The target was a protein-tyrosine-phosphatase from Lentisphaerota.

Target sequence: MPNILFICGSNRSRSPLAAAYFQHLAQEAGLSDITVLSAGIKTRPGDLICPEVTELLAEYNLNPLQVGTCQMLVKMLKSADLVLCMTRDQKQHLEKNYLSARRKTKTLLSILKIDQDVFDPCNQGLERFRQCLAMMKPALRVLAERLR

Starting minibinder sequence: DARKEFFEIVLFFNMMGIDNYKQVFYELAKIYGLSDKEYKEIIKEVEKEVEKKKKKKKKKKKKKKK

Computed backbone of the complex, before any changes:
Amino acid sequence: MPNILFICGSNRSRSPLAAAYFQHLAQEAGLSDITVLSAGIKTRPGDLICPEVTELLAEYNLNPLQVGTCQMLVKMLKSADLVLCMTRDQKQHLEKNYLSARRKTKTLLSILKIDQDVFDPCNQGLERFRQCLAMMKPALRVLAERLR
Amino acid sequence: DARKEFFEIVLFFNMMGIDNYKQVFYELAKIYGLSDKEYKEIIKEVEKEVEKKKKKKKKKKKKKKK
Repeated sequence: MPNILFICGSNRSRSPLAAAYFQHLAQEAGLSDITVLSAGIKTRPGDLICPEVTELLAEYNLNPLQVGTCQMLVKMLKSADLVLCMTRDQKQHLEKNYLSARRKTKTLLSILKIDQDVFDPCNQGLERFRQCLAMMKPALRVLAERLR
Repeated sequence: DARKEFFEIVLFFNMMGIDNYKQVFYELAKIYGLSDKEYKEIIKEVEKEVEKKKKKKKKKKKKKKK
């Protein structure tokens, strides 16, 4: 079963939210052996995921997969079968700087063939996090369906 | 319910101005198990809701000017 790595810049909002919600969809689809991780290109030591991630996931009776942010490591890129980042700049950065990211890194919305970034909801309130998740949901659902 | 979730997704993307991906939404409807007829009905409902929100904005503008 595949190893899916979600990436954003700081790993405080988009990638933790995407990873937790995707894990839920994968379980609903019967993908019991899938590995789902999230990390940031550049995290700060000691940073926690945004509380809005936990709050929003609770509305779905879900828990986040992590409490603290996770710094992306090269071994995580090597182990991943698919790397999903939130923005085109993040994709370009990973492919430029890490050979192990090439051929397996996509922007999340490119799963839908939509050439758009997922906006960063940090410091903009819970409703903005709801909008961020709403933007990601169809891509996450299509991905889960493809992996069945 | 698949119809409700699909409606909300398409409405959200349209309200954000991401509305020139008709083929993408058609294919997404298939993932949700929707028929061609259901897809067309939902797209019409989305268009109605977008237009309804535009009319609400116009009414509020007129009230403020008076």

Nothing was measured in the laboratory: all structures and all effects on binding described here were computational predictions.

## Variant 1: K57E

There was reason to expect that K57E made binding neither stronger nor weaker. Position 57 lay in the binder's third helix, where neither lysine nor glutamate kept a steady contact with the target. Reversing a charge away from the interface probably gave the target little to respond to. The starting design remained the parent.

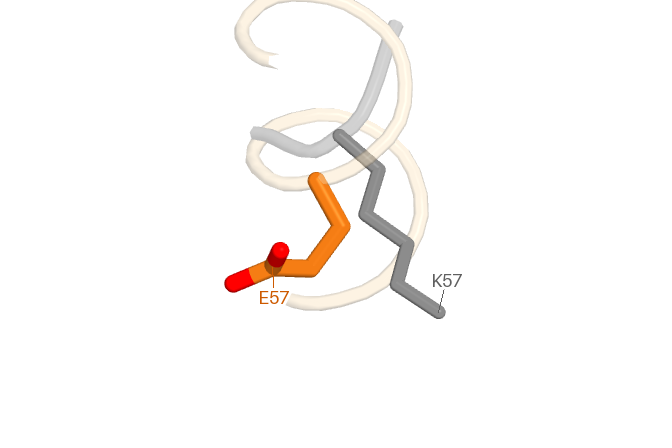
K57E, with the old binder overlaid on the new pose, the old side chain in gray and the new in orange; target residues, blue in close-ups, were too distant to draw. In every panel, a dashed line is a polar contact in that particular model; the description keeps to bonds found in a majority of the models.

## Variant 2: V24F

Compared with the parent, V24F was predicted to bind more weakly. V24, in the binder's second helix, had rested against the target's L112 and I114. With phenylalanine, the complex could not be modelled reliably. The ring was as nonpolar as valine but much bulkier, and it may not have fitted the space. Valine was retained.

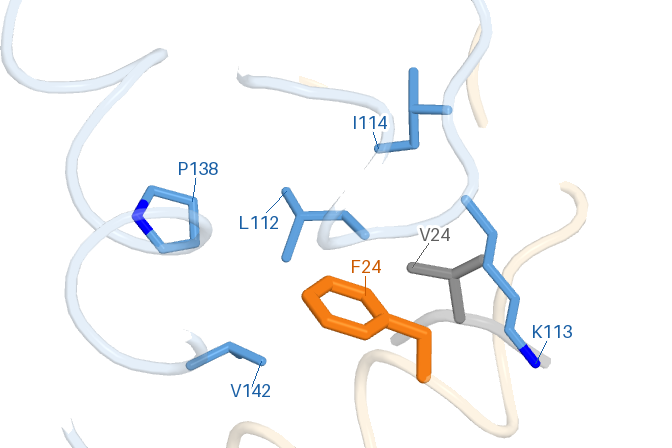
V24F beside target residues L112, K113, I114, P138 and V142.

## Variant 3: I9L

The computed effect of I9L was to weaken binding. I9, in the binder's first helix, had lain against the target's P138, and the leucine variant had no dependable placement on the target. The two side chains are isomers that branch at different carbons, so shape probably mattered here as well as hydrophobicity. The parent kept I9.

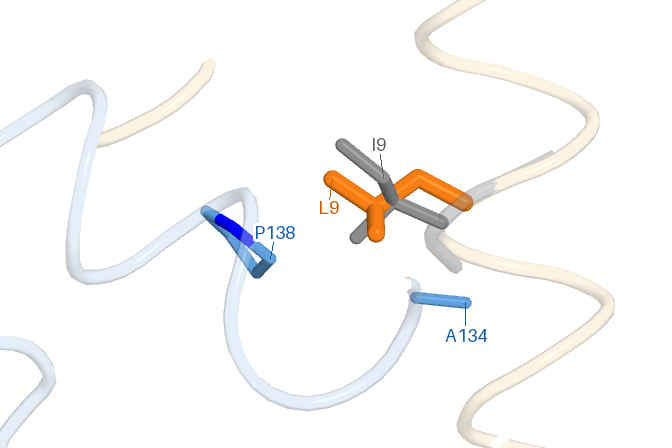
I9L with target residues A134 and P138.

## Variant 4: E5I

With E5I applied, predicted binding was reduced. E5, in the binder's first helix, had formed a salt bridge with the target's R141. Isoleucine offered no charge to pair with that arginine, which plausibly explained the loss, although the modelled complex was too uncertain to inspect. The substitution was dropped.

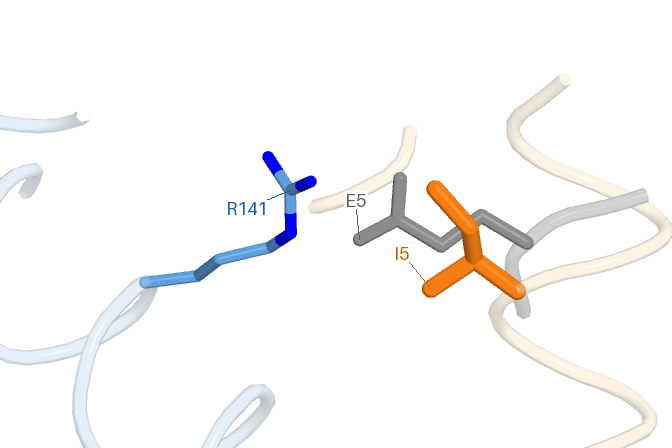
E5I next to the target's R141.

## Variant 5: E5R

With E5R in place, the binder was expected to engage the target less well than the parent did. Arginine restored a long, charged side chain to position 5, but with the same sign as the target's R141, and no clear binding arrangement emerged. Together with E5I, this suggested a need for negative charge in particular. E5 stayed.

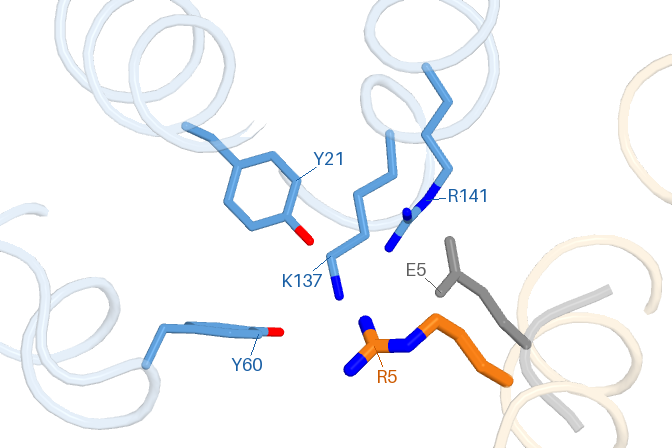
E5R among the target's Y21, Y60, K137 and R141.

## Variant 6: Y32Q

The prediction gave reason to expect weaker binding from Y32Q. Y32, in the binder's second helix, had both hydrogen-bonded to the target's R141 and lain against it. Glutamine can form hydrogen bonds too, but it lacks tyrosine's reach and the flat ring that suits an arginine. Those features may have been missed, though the variant's position on the target was unresolved. It was set aside.

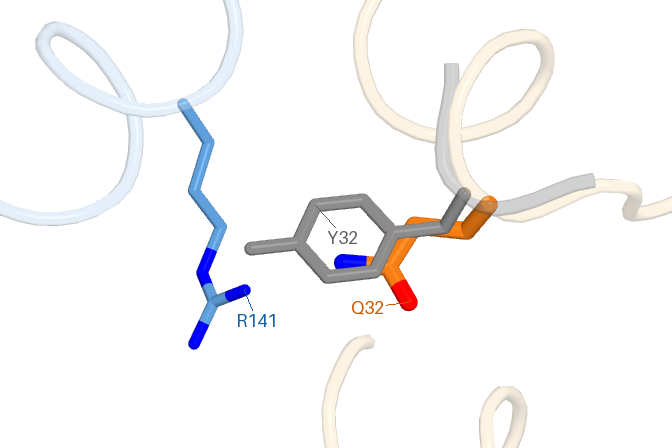
Y32Q with the target's R141.

## Variant 7: E27F

Against the parent, E27F came out weaker in modelled binding. E27, in the binder's second helix, had no persistent target contact, yet phenylalanine there left the complex without a trustworthy structure. The contacts did not explain this result. A bulky, nonpolar ring may have been a poor substitute for an acid at the edge of the interface. The parent was unchanged.

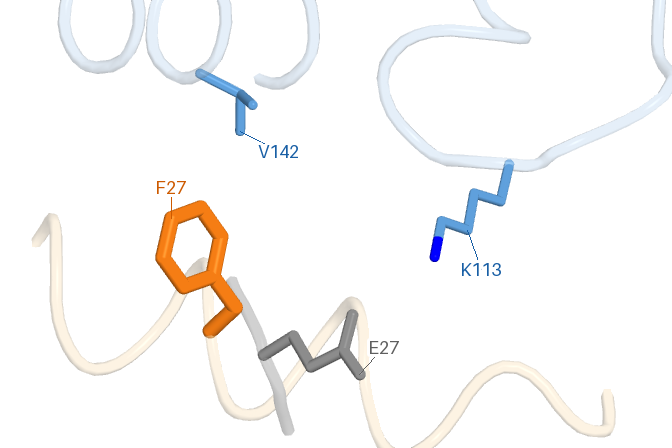
E27F near target residues K113 and V142.

## Variant 8: E27D

E27D left predicted binding essentially as it was. Aspartate, like glutamate, made no lasting contact with the target. Elsewhere, the binder's M16 lost its contact with the target's M135, at no evident cost. Position 27 thus seemed to tolerate a shorter side chain that kept the charge, unlike the aromatic one. With nothing gained, E27 was kept.

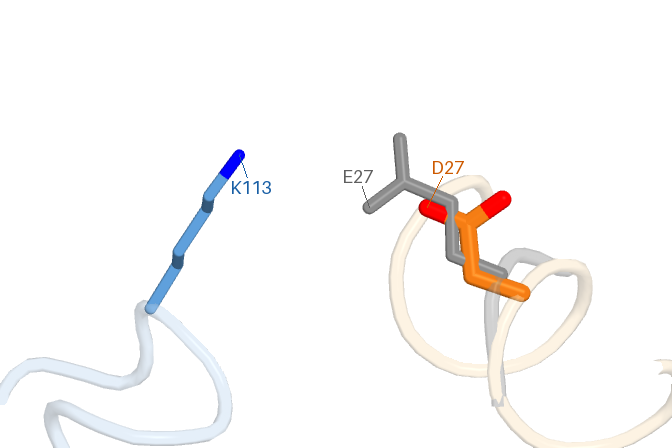
E27D near the target's K113.

## Variant 9: V24Q

With V24Q applied, binding was predicted to be enhanced. Valine had touched the target's L112 and I114. Glutamine gave up L112, kept I114, settled against K113 and formed a hydrogen bond to the backbone of K113.

This target loop offered polar backbone atoms beside nonpolar side chains. A slender, flexible glutamine could apparently use both, whereas neither valine nor phenylalanine had a polar group to offer. V24Q became the parent.

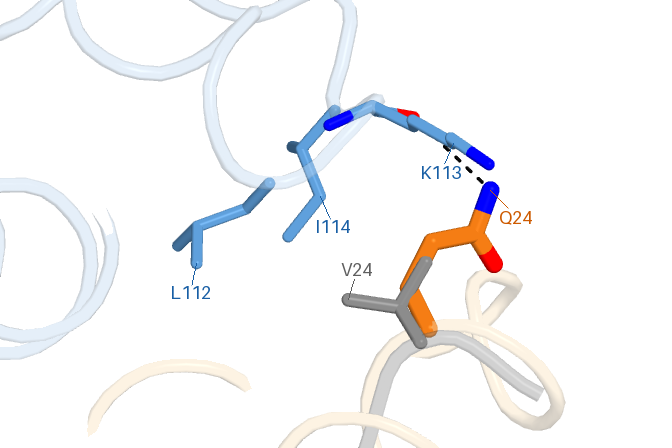
V24Q against target residues L112, K113 and I114.

## Variant 10: F12A

With F12A in place, the modelled binder engaged the target far better than the parent did. F12, in the binder's first helix, had pressed against the target's F119, Q131 and M135, whereas alanine only grazed Q131, A134 and M135. Elsewhere, the binder's F13 gained contact with the target's I114, and the binder's Y21 with the target's Q116. The binder's I31 lost contact with the target's V142.

One reading was that the large ring had propped the surfaces apart, and that removing it let its neighbours settle against the target loop. A residue could evidently touch the target without helping. F12A joined V24Q in the parent.

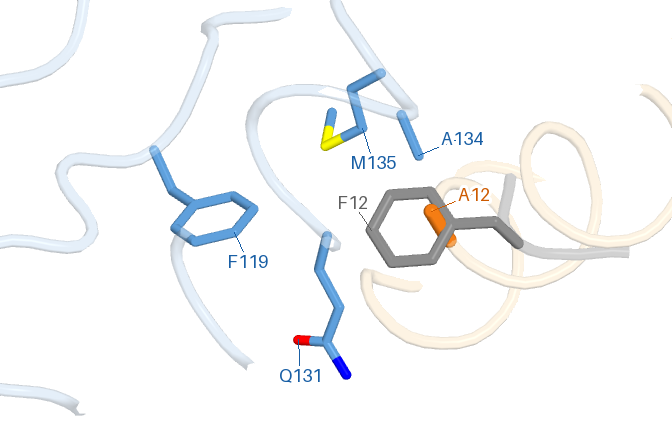
F12A with target residues F119, Q131, A134 and M135.

## Variant 11: F13V

There was reason to expect that F13V made binding much weaker. In the parent, F13 reached from the binder's first helix to the target's L109, I114 and M135, a hydrophobic cluster well suited to an aromatic ring. Valine was probably too short to span it, and no reliable complex was obtained. Adjacent phenylalanines had thus responded in opposite ways to being made smaller. F13 was retained.

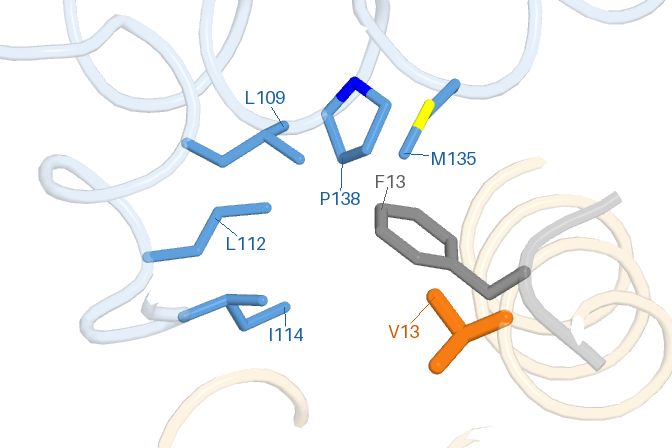
F13V among target residues L109, L112, I114, M135 and P138.

## Variant 12: Y21K

Relative to the parent, Y21K was far weaker in predicted binding. The binder's Y21, in the loop between its first two helices, had lain against the target's I114 and Q116 and hydrogen-bonded to the backbone of D115. Lysine kept only the I114 contact. Its flexible chain apparently could not replace a rigid ring that supplied a broad surface and held a hydroxyl in position. The tyrosine stayed.

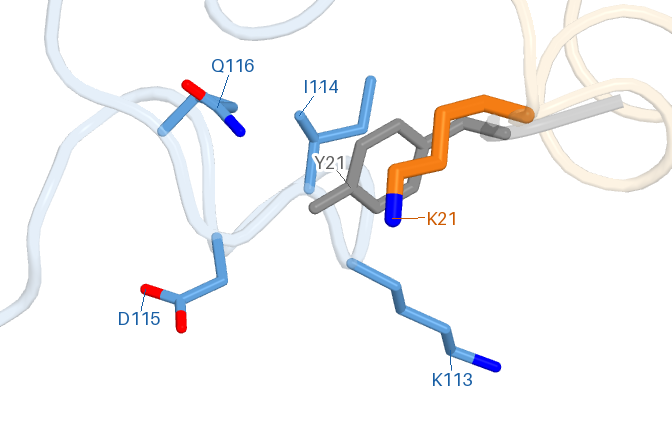
The binder's Y21K beside target residues K113, I114, D115 and Q116.

## Variant 13: Y32L

The predicted effect of Y32L was to weaken binding greatly. Leucine lost tyrosine's hydrogen bond to the target's R141 and only brushed that residue. The binder's Q24 also stopped resting against the target's K113. Neither polar glutamine nor nonpolar leucine had stood in for Y32, which suggested that R141 was best served by a ring and a hydroxyl together. Y32L was not carried forward.

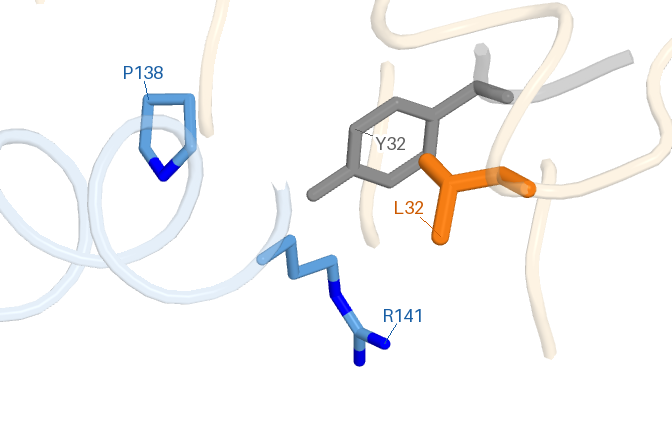
Y32L with target residues P138 and R141.

## Variant 14: Q24D

With Q24D applied, expected binding was sharply reduced. Q24 had touched the target's K113 and I114 and hydrogen-bonded to the K113 backbone, while the aspartate variant could not be placed with confidence. Aspartate is shorter, carries a charge that is costly to bury, and cannot donate a hydrogen bond as an amide can. Any of these might have mattered, and polarity alone seemed insufficient. The parent kept Q24.

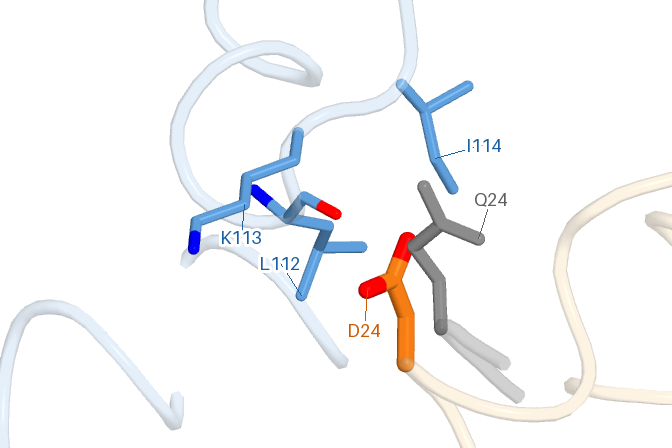
Q24D beside target residues L112, K113 and I114.

## Variant 15: I18L

With I18L in place, the target was predicted to be engaged less well than by the parent. At this position in the binder's loop, both isoleucine and leucine lay against the target's Q116, and the binder's Y21 even gained a hydrogen bond to Q116. The contacts therefore did not account for the decline. Isoleucine's branching may have suited the loop's shape better, and I18 was retained.

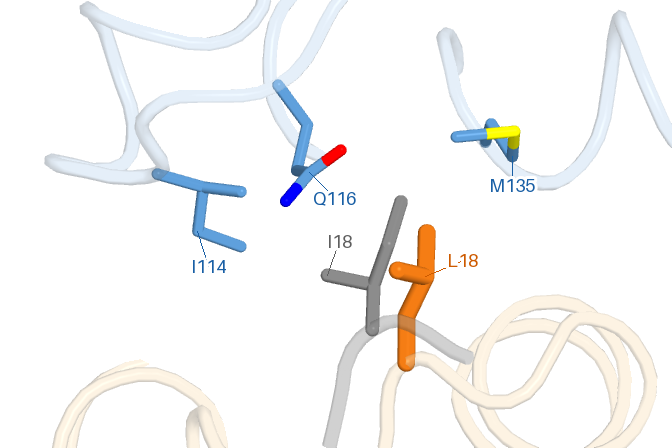
I18L with target residues I114, Q116 and M135.

## Variant 16: L28I

The model gave reason to expect that L28I made binding stronger. L28, in the binder's second helix, had touched the target's P138. Isoleucine preserved that contact and added one with L112. Moving the branch closer to the backbone probably filled the nonpolar space between these two target residues more snugly. L28I joined F12A/V24Q in the parent.

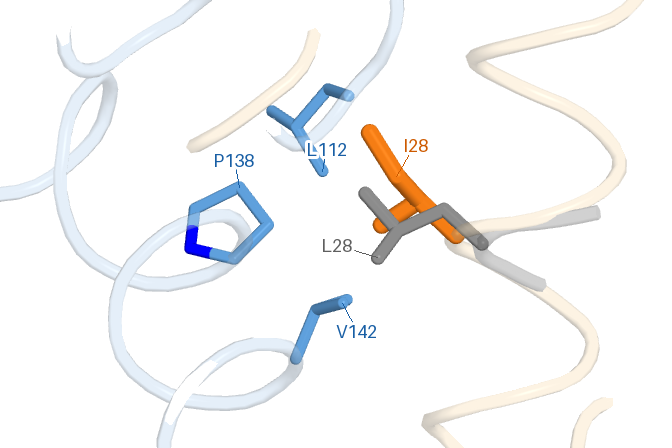
L28I among target residues L112, P138 and V142.

## Variant 17: E5R

Set against the current parent, E5R was predicted to bind far more weakly. The binder's E5 now lay against the target's K137 and formed salt bridges with both K137 and R141. Arginine would have put a positive charge beside two others, and once more no dependable complex emerged. The substitutions made elsewhere had apparently not relieved the need for an acid here. E5 was kept.

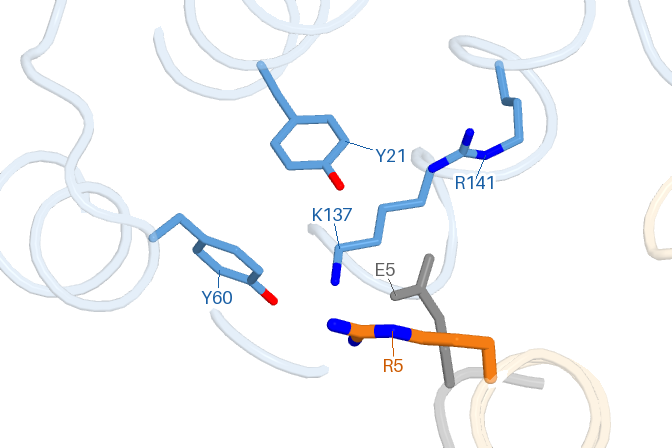
E5R in the later parent, with the target's Y21, Y60, K137 and R141.

## What the predictions favored

The best design overall was F12A/V24Q/L28I. It was predicted to bind far better than the starting design, and its interface was modelled with confidence.

Final sequence: DARKEFFEIVLAFNMMGIDNYKQQFYEIAKIYGLSDKEYKEIIKEVEKEVEKKKKKKKKKKKKKKK

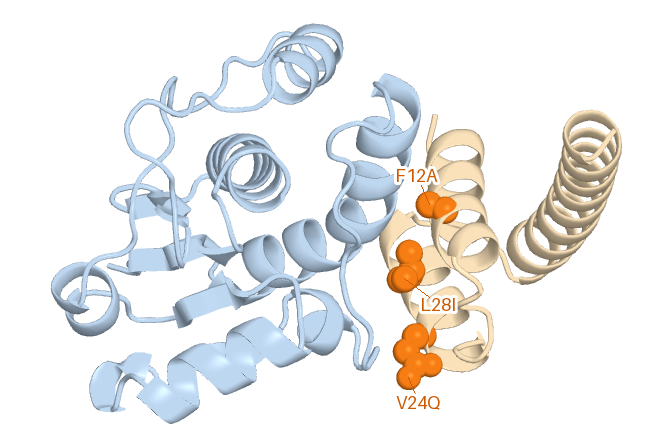
The whole final complex, with the target in pale blue, the binder in pale orange and the side chains that differed from the start as orange spheres.

At the target's basic patch, the predictions favored glutamate at binder position 5, paired with K137 and R141, and tyrosine at 32, lying against R141 and hydrogen-bonding to it.

On the target's nonpolar surface, they favored phenylalanine at binder position 13 against L109, I114 and M135, isoleucine at 9 against P138, and isoleucine at 28 against L112 and P138. Position 12, facing the target's Q131, did much better with a small alanine.

Along the target's loop, they favored side chains that combined packing with a hydrogen bond to the backbone: glutamine at binder position 24 for K113 and tyrosine at 21 for D115. Isoleucine was preferred at 18, beside the target's Q116. The binder's M16 and I31 also touched the target, at F119 and R141 respectively, but were never varied.

The predictions argued against losing the acid at binder position 5, replacing the rings at 13, 21 or 32, placing phenylalanine at 12, 24 or 27, and using aspartate at 24. They also argued against treating leucine and isoleucine as interchangeable, since isoleucine was favored at each of positions 9, 18 and 28.